# Editing an antibody Fv against a Staphylococcus PqqD family protein

Target, a PqqD family protein from Staphylococcus: MTLKKNLFVKYRTLNESGFLIKNNQAYQIDEVGILIWENIDGINNEEDIINIVSAKFNKEKKDIESDVKEFIKELYKNKLIE

Starting Fv: VH: QVQLVQSGAEVKKPGSSVKVSCKASGGTIRTSLISWVRQAPGQGLEWMGWILPILDLKNYAQKFQGRVIITADESSNTAYMELNSLKSEDTAVYYCAKIYFGNPGEGEGHNGNYFDIWGQGTMVTVSS VL: DIVLTQTPLSLPVSLGDQASISCRSSQSLLSFSGNTNLHWYLQKPGQSPKLLIYKVSNRYSGVPDRFSGSGSGTDFTLKISRVEAEDLGVYFCSQYRFGHPYTFGAGTKLELK

The predicted pose of the binder on its target:
Amino acid sequence: MTLKKNLFVKYRTLNESGFLIKNNQAYQIDEVGILIWENIDGINNEEDIINIVSAKFNKEKKDIESDVKEFIKELYKNKLIE
Amino acid sequence: QVQLVQSGAEVKKPGSSVKVSCKASGGTIRTSLISWVRQAPGQGLEWMGWILPILDLKNYAQKFQGRVIITADESSNTAYMELNSLKSEDTAVYYCAKIYFGNPGEGEGHNGNYFDIWGQGTMVTVSS
Amino acid sequence: DIVLTQTPLSLPVSLGDQASISCRSSQSLLSFSGNTNLHWYLQKPGQSPKLLIYKVSNRYSGVPDRFSGSGSGTDFTLKISRVEAEDLGVYFCSQYRFGHPYTFGAGTKLELK
């Protein structure tokens, strides 16, 4: 299942932090969250995102996959992705 | 060195509103994440929300959604927290605090989400 | 909401004692990036809180080296190697995690016997 951004979410950056904005609530994301958000494009699935994070940070998939899965889960809970 | 100075203590009746100010010196609120945290007498700390004025971004704790309004006036370098429909359980010291989330040019790995600078606190007492 | 449970709630000491304060999170705060937002504050009587330790183990500027933080996952500890009078007050842990509100432990009061 591919991951798709909610069309009504705005994205802004400041001081190398990211901010996702929905319904006048802002959610701060760090550098890992920025990479994940920028690679949610309607084409990548969760495993694709895990591979991208693994490659970018030079970490084994087993060491990062639970963090990536949890972040994606919170994106769903807050309706920041569809 | 940033300092946050808050308005003075207030005594309010139930059902009324309070607006607490938080003036910054030694730095600007424009690019700062300014948060509000309260502490009932003898109790722990409770986060209420934050504002980032330059982007006009806000985040309110769900408990206070609909009752709290956080604003900023960049020309006076002052943030405000307004709490409406006051009840006796709103009696607390209200703090403004700056959330550290990185500095320009410090780059990756320096992100954090901690309260590095606190105002002196404003006692708000709600009683009939 | 992520609940932080501090133990003990009251810690009587003599000056010069070693002190240890525990903070347990209701869910893991583990981050592979090292950006575990578990922090420690001291609130002295009549004062606002002041940051002591950020991201588990980093001492904030001006904090003496007798303060140290450690832990991972759900279990975190603040240690004071030799308690001084200026260390008395209430210690709070706090956390931030994406998708959750900021929360604080209930506090541990460090006080003289």

HC and LC mark the antibody's heavy and light chains, each numbered sequentially rather than by an antibody scheme. All structures here were modelled, and every statement about binding rests on computation rather than experiment.

The site had a strand side and a helical side. HC Trp50, Leu52, Leu57 and Phe101 gathered around target Phe19 on the strands. On the helices, LC Phe32 and Phe98 occupied separate hydrophobic patches bordered by acidic residues.

## Design 1: LC Phe98Trp

LC Phe98Trp was computed to be unfavorable. Like phenylalanine, tryptophan lay against target Ile29, Phe71, Glu74 and Leu75, and it added a hydrogen bond to the target Gln28 backbone. However, LC His100 lost its packing against target Glu74, suggesting that the larger ring disturbed the loop.

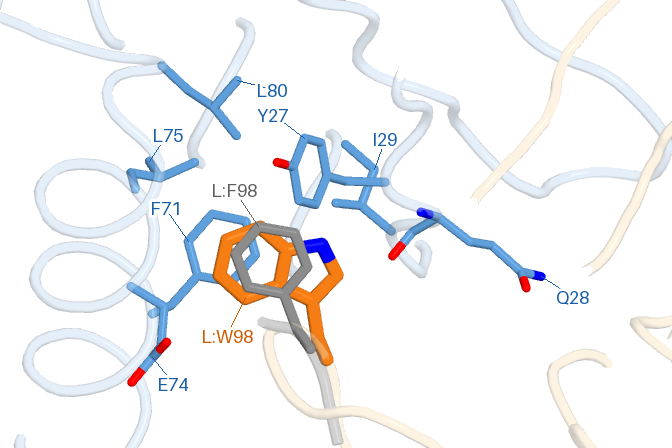
LC Phe98Trp near target Ile29, Phe71, Glu74 and Leu75, with the old side chain gray, the new orange and target residues blue. Dashes in these pictures mark polar contacts in a single prediction; only those that persist from model to model count as bonds in the text.

## Design 2: HC Asn59Tyr

With HC Asn59Tyr, predicted affinity decreased. Asparagine had hydrogen-bonded to the backbone of target Ala26, whereas tyrosine rested against target Gln25. Although LC Phe98 gained contact with target Tyr27, packing apparently could not replace that polar link.

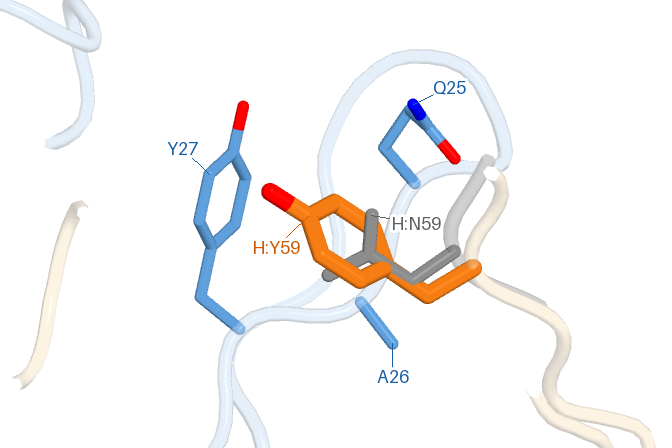
HC Asn59Tyr beside target Gln25, Ala26 and Tyr27.

## Design 3: HC Gly107Gln and LC Asn35Val

HC Gly107Gln with LC Asn35Val left predicted affinity about the same. The glycine's backbone hydrogen bond to target Glu16 disappeared, as did the asparagine's bond to target Asp30. Neither replacement made steady contact, so these bonds may have contributed little.

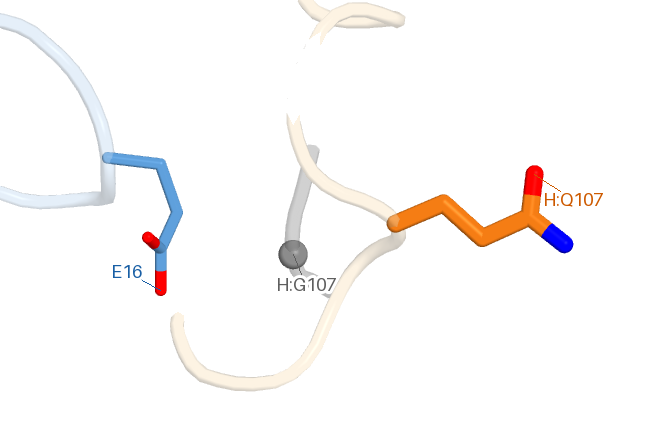
HC Gly107Gln near target Glu16.

## Design 4: HC Phe101Ile, LC Phe32Val and LC Arg97Gln

Combining HC Phe101Ile, LC Phe32Val and LC Arg97Gln was expected to reduce affinity greatly. Previously, the HC ring had met target Leu14, Asn15 and Phe19, the LC ring had covered the patch around target Val53, and the arginine had paired with target Glu70. Smaller side chains and a lost charge plausibly weakened both sides, but the variant could not be placed reliably, and no single edit could be blamed.

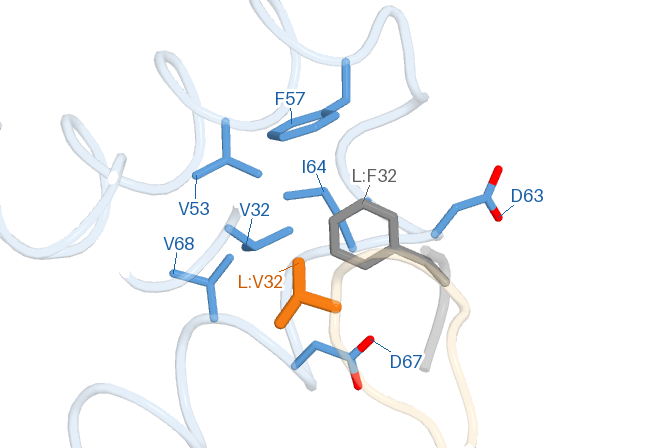
LC Phe32Val, overlaid on the earlier pose, near target Val32, Val53, Phe57 and Ile64.

## Design 5: HC Gly109Ser and LC Phe32Pro

HC Gly109Ser with LC Phe32Pro came out level in the prediction. Serine gave up the glycine's backbone hydrogen bond to target Glu31. Proline retained contact with target Val32, Val53, Ile64 and Asp67, but not Phe57 or Lys59. LC Ser33 now met target Phe57, perhaps compensating, while LC His100 lost its packing against target Glu74.

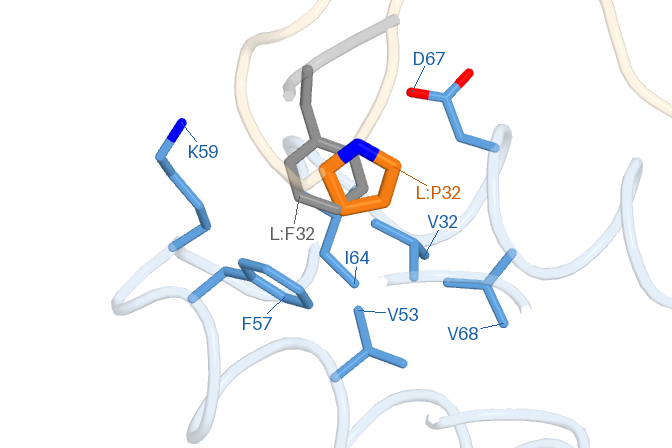
LC Phe32Pro among target Val32, Val53, Phe57 and Ile64.

## Design 6: HC Trp50Leu and LC Gly99Arg

HC Trp50Leu with LC Gly99Arg was far inferior by the score. Tryptophan had covered target Phe19 and Ala26, while glycine had only grazed target Glu74 and Asn78. No dependable complex emerged, leaving lost aromatic surface and crowding by arginine as possible causes.

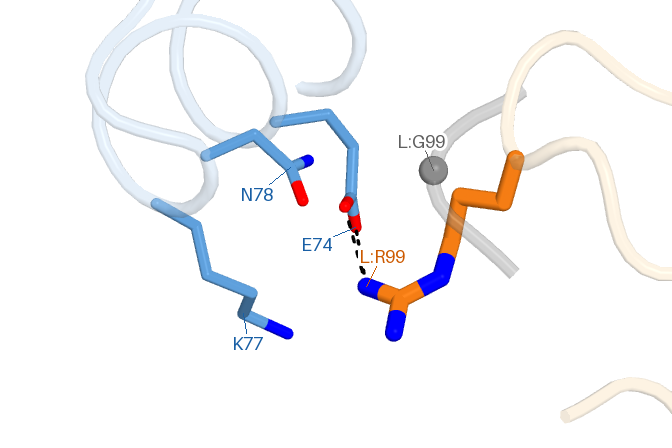
LC Gly99Arg near target Glu74, Lys77 and Asn78.

## Design 7: HC Gly102Asn

HC Gly102Asn came out behind in the prediction. The glycine's backbone hydrogen bond to target Asn15 gave way to marginal contact, and HC Pro104 stopped packing against that residue. Glycine may have allowed a loop shape less accessible to asparagine.

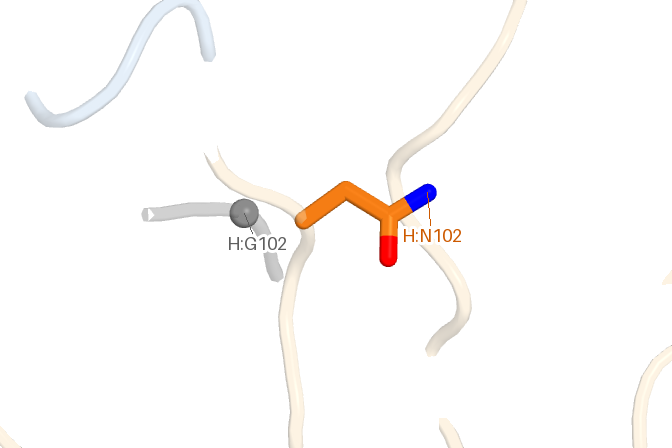
HC Gly102Asn, with no target residue close enough to draw.

## Design 8: HC Lys58Glu and HC Gly105Asp

Predicted affinity increased with HC Lys58Glu and HC Gly105Asp, and both were carried forward. HC position 58 kept its backbone pairing with target Ala26, and HC position 105 still made no steady contact.

Elsewhere, target Gln28 exchanged a hydrogen bond with HC Asn113 for bonds with HC Trp50 and LC Tyr102, and also packed against the tryptophan. HC Gly102 lost its bond to target Asn15. The benefit may have come indirectly from this rearrangement, though neither edit was tested alone.

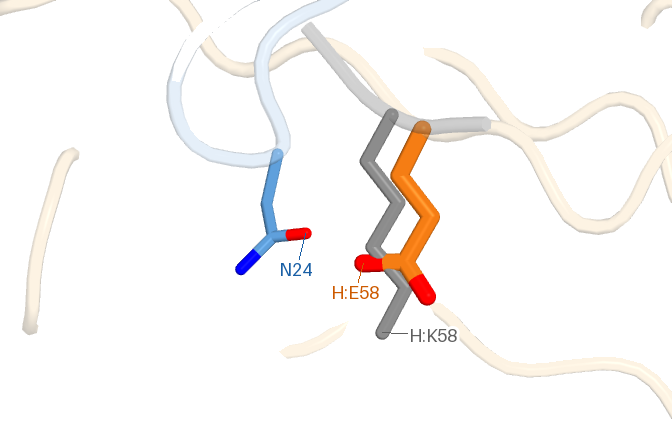
HC Lys58Glu near target Asn24.

## Design 9: HC Asn103Ala

HC Asn103Ala was computed to be neutral against the best design so far and was not retained. Both side chains merely brushed target Asn15, so the amide appeared dispensable.

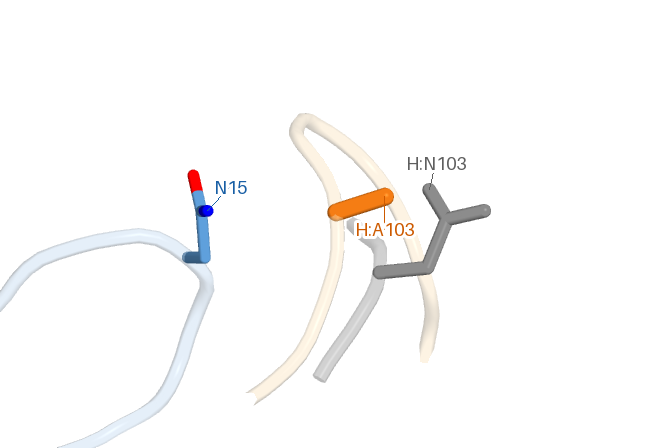
HC Asn103Ala beside target Asn15.

## Design 10: HC Glu58Gln, HC Glu106Asp and LC His100Pro

Together, HC Glu58Gln, HC Glu106Asp and LC His100Pro were computed to be strongly unfavorable. HC position 58 lost its backbone pairing with target Ala26, while HC position 106 remained without steady contact. Proline traded the histidine's hydrogen bond to target Glu74 for packing against target Tyr27.

HC Trp50 also lost target Gln28, and HC Leu57 lost target Ala26. This loosening along the strand probably outweighed a regained salt bridge between LC Arg97 and target Glu70.

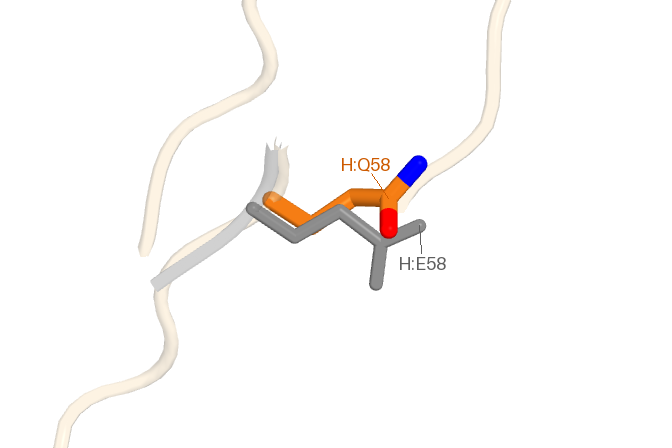
HC Glu58Gln, with no target residue within drawing range.

## Design 11: LC Leu30Asn

LC Leu30Asn was expected to enhance affinity and joined the best design so far. Leucine and asparagine alike only skimmed target Asp67, but LC Arg97 recovered its salt bridge with target Glu70. The polar replacement may have helped neighboring loops settle against this acidic surface.

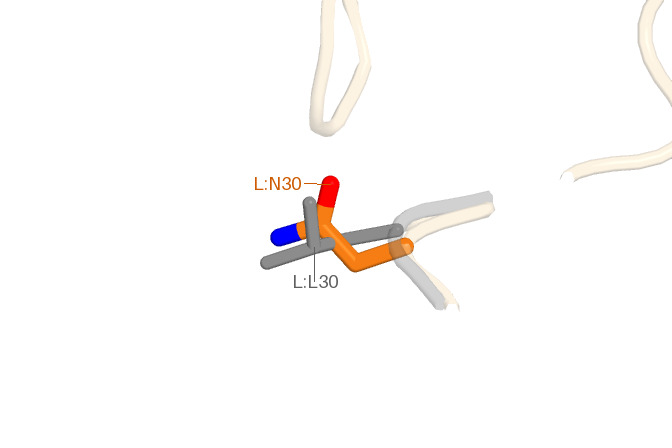
LC Leu30Asn, with no target residue near enough to show.

## Design 12: HC Phe101Leu, HC Glu108Pro and LC Phe98Leu

Predicted affinity decreased with HC Phe101Leu, HC Glu108Pro and LC Phe98Leu. HC Leu101 kept target Leu14 and Ser17 and added a backbone bond to Glu16, but lost Asn15 and Phe19. LC Leu98 no longer reached target Ile29, Leu75 or Leu80. Proline lay against target Glu31, whereas glutamate had grazed Glu16. Reduced hydrophobic coverage was a plausible cause, although the edits were not separated.

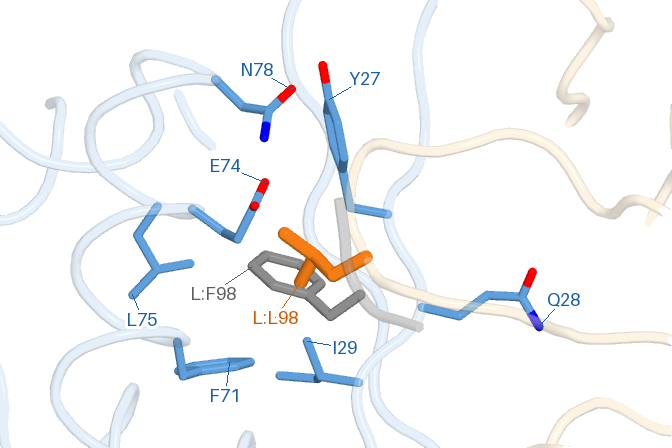
LC Phe98Leu near target Tyr27, Ile29, Phe71 and Leu75.

## Design 13: HC Asn59Ser

HC Asn59Ser was about equal by the score and was not adopted. Serine preserved the asparagine's hydrogen bonds to target Gln25 and the Ala26 backbone. A small hydroxyl side chain apparently fitted where bulky tyrosine had not.

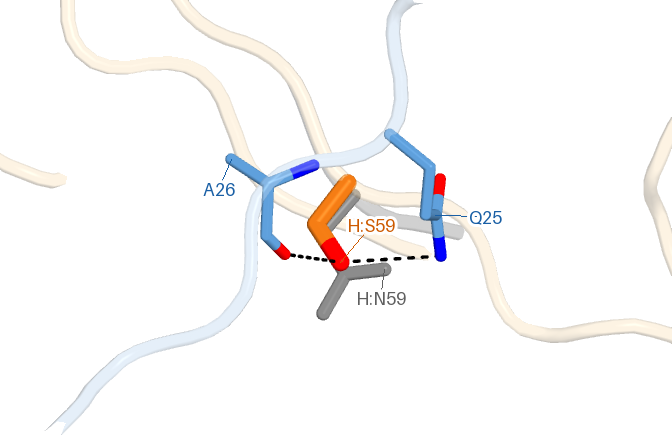
HC Asn59Ser beside target Gln25 and Ala26.

## Design 14: HC Asn59Ser and LC Phe32Pro

Pairing HC Asn59Ser with LC Phe32Pro left predicted affinity essentially unchanged, and the best design so far stood. Serine again preserved the hydrogen bonds. Proline ceded target Phe57 to LC Ser33 and gained a backbone bond to target Lys59. HC Gly102 regained its bond to target Asn15 while LC Arg97 lost target Glu70, so gains and losses may have balanced.

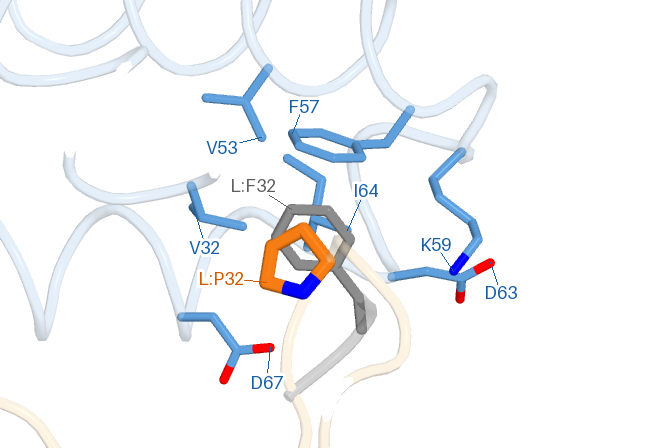
LC Phe32Pro near target Val32, Val53, Phe57 and Lys59.

## Design 15: HC Ile99Phe and HC Gly107Asn

HC Ile99Phe with HC Gly107Asn came out far behind in the prediction. Phenylalanine pressed against target Gln28, which isoleucine had scarcely reached, while HC position 107 made no steady contact in either form. HC Trp50 lost its packing and hydrogen bond with target Gln28, and HC Phe101 lost its backbone bond to target Ser17. The new ring may have displaced better partners.

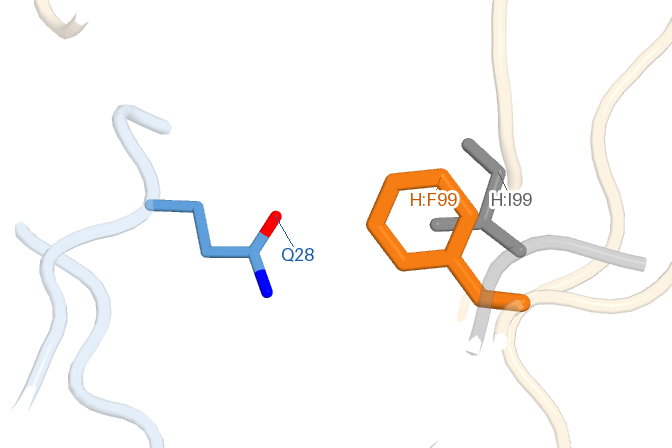
HC Ile99Phe beside target Gln28.

## Design 16: LC Ser31Asn and LC His100Lys

LC Ser31Asn with LC His100Lys was inferior by the score. Serine and histidine had only lightly touched target Asp67 and Glu74, respectively. Asparagine now hydrogen-bonded to target Asp30, and lysine formed salt bridges with target Glu70 and Glu74.

However, target Gln28 lost its contacts with HC Trp50 and its packing with LC Tyr96, and bonded to HC Asn113 again. Added charge pairing apparently did not repay that disruption.

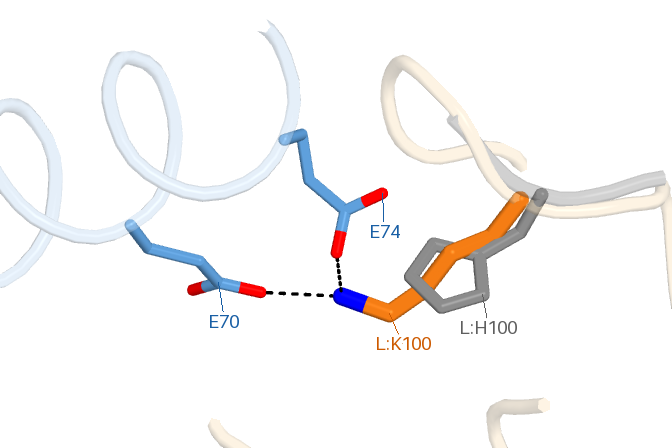
LC His100Lys near target Glu70 and Glu74.

## Design 17: HC Asn59Ser, HC Glu106Asp and HC Gly109Asn

HC Asn59Ser, HC Glu106Asp and HC Gly109Asn together came out ahead in the prediction and were kept. Serine maintained the bonds to target Gln25 and Ala26. Neither other new residue made steady contact, though the glycine had grazed target Glu16 and Glu31. HC Pro104 gained packing against target Glu16, as did LC His100 against target Glu74. Since serine alone had been neutral, the other edits probably contributed, perhaps through loop shape.

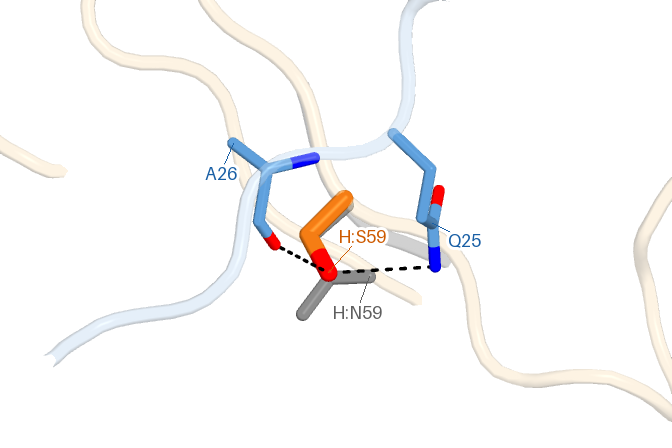
HC Asn59Ser with target Gln25 and Ala26.

## The resulting Fv and the target's preferences

Design 17 was the overall best, far superior to the start by the score. It carried HC Lys58Glu, Asn59Ser, Gly105Asp, Glu106Asp and Gly109Asn, plus LC Leu30Asn.

Final Fv: VH: QVQLVQSGAEVKKPGSSVKVSCKASGGTIRTSLISWVRQAPGQGLEWMGWILPILDLESYAQKFQGRVIITADESSNTAYMELNSLKSEDTAVYYCAKIYFGNPDDGENHNGNYFDIWGQGTMVTVSS VL: DIVLTQTPLSLPVSLGDQASISCRSSQSLNSFSGNTNLHWYLQKPGQSPKLLIYKVSNRYSGVPDRFSGSGSGTDFTLKISRVEAEDLGVYFCSQYRFGHPYTFGAGTKLELK

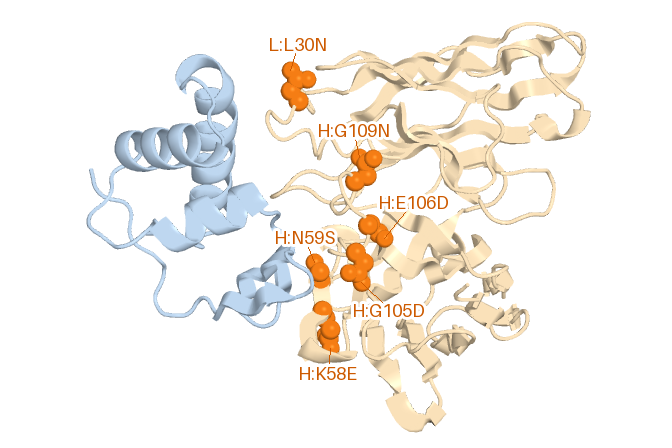
The final complex, with the target pale blue, the binder pale orange and side chains that differ from the start as orange spheres.

On the strands, the predictions favored aromatic HC Trp50 and Phe101, supported by leucines, around target Phe19. They also favored backbone pairing between HC position 58 and target Ala26, a small hydrogen-bonding side chain at HC position 59, and target Gln28 held by HC Trp50, LC Tyr96 and LC Tyr102.

On the helices, they favored phenylalanine at LC position 98 and accepted phenylalanine or proline at LC position 32, with LC Arg97 and His100 facing the acidic border.

The predictions argued against extra bulk at HC positions 59 and 102 and LC position 98. Less certainly, because edits came together, they disfavored aliphatic replacements for HC Trp50, HC Phe101 and LC Phe98, enlargement of HC Ile99 or LC Gly99, and replacement of LC His100. Predicted gains came with polar edits that left the aromatic core intact, whereas new contacts made at the expense of the network around target Gln28 accompanied losses.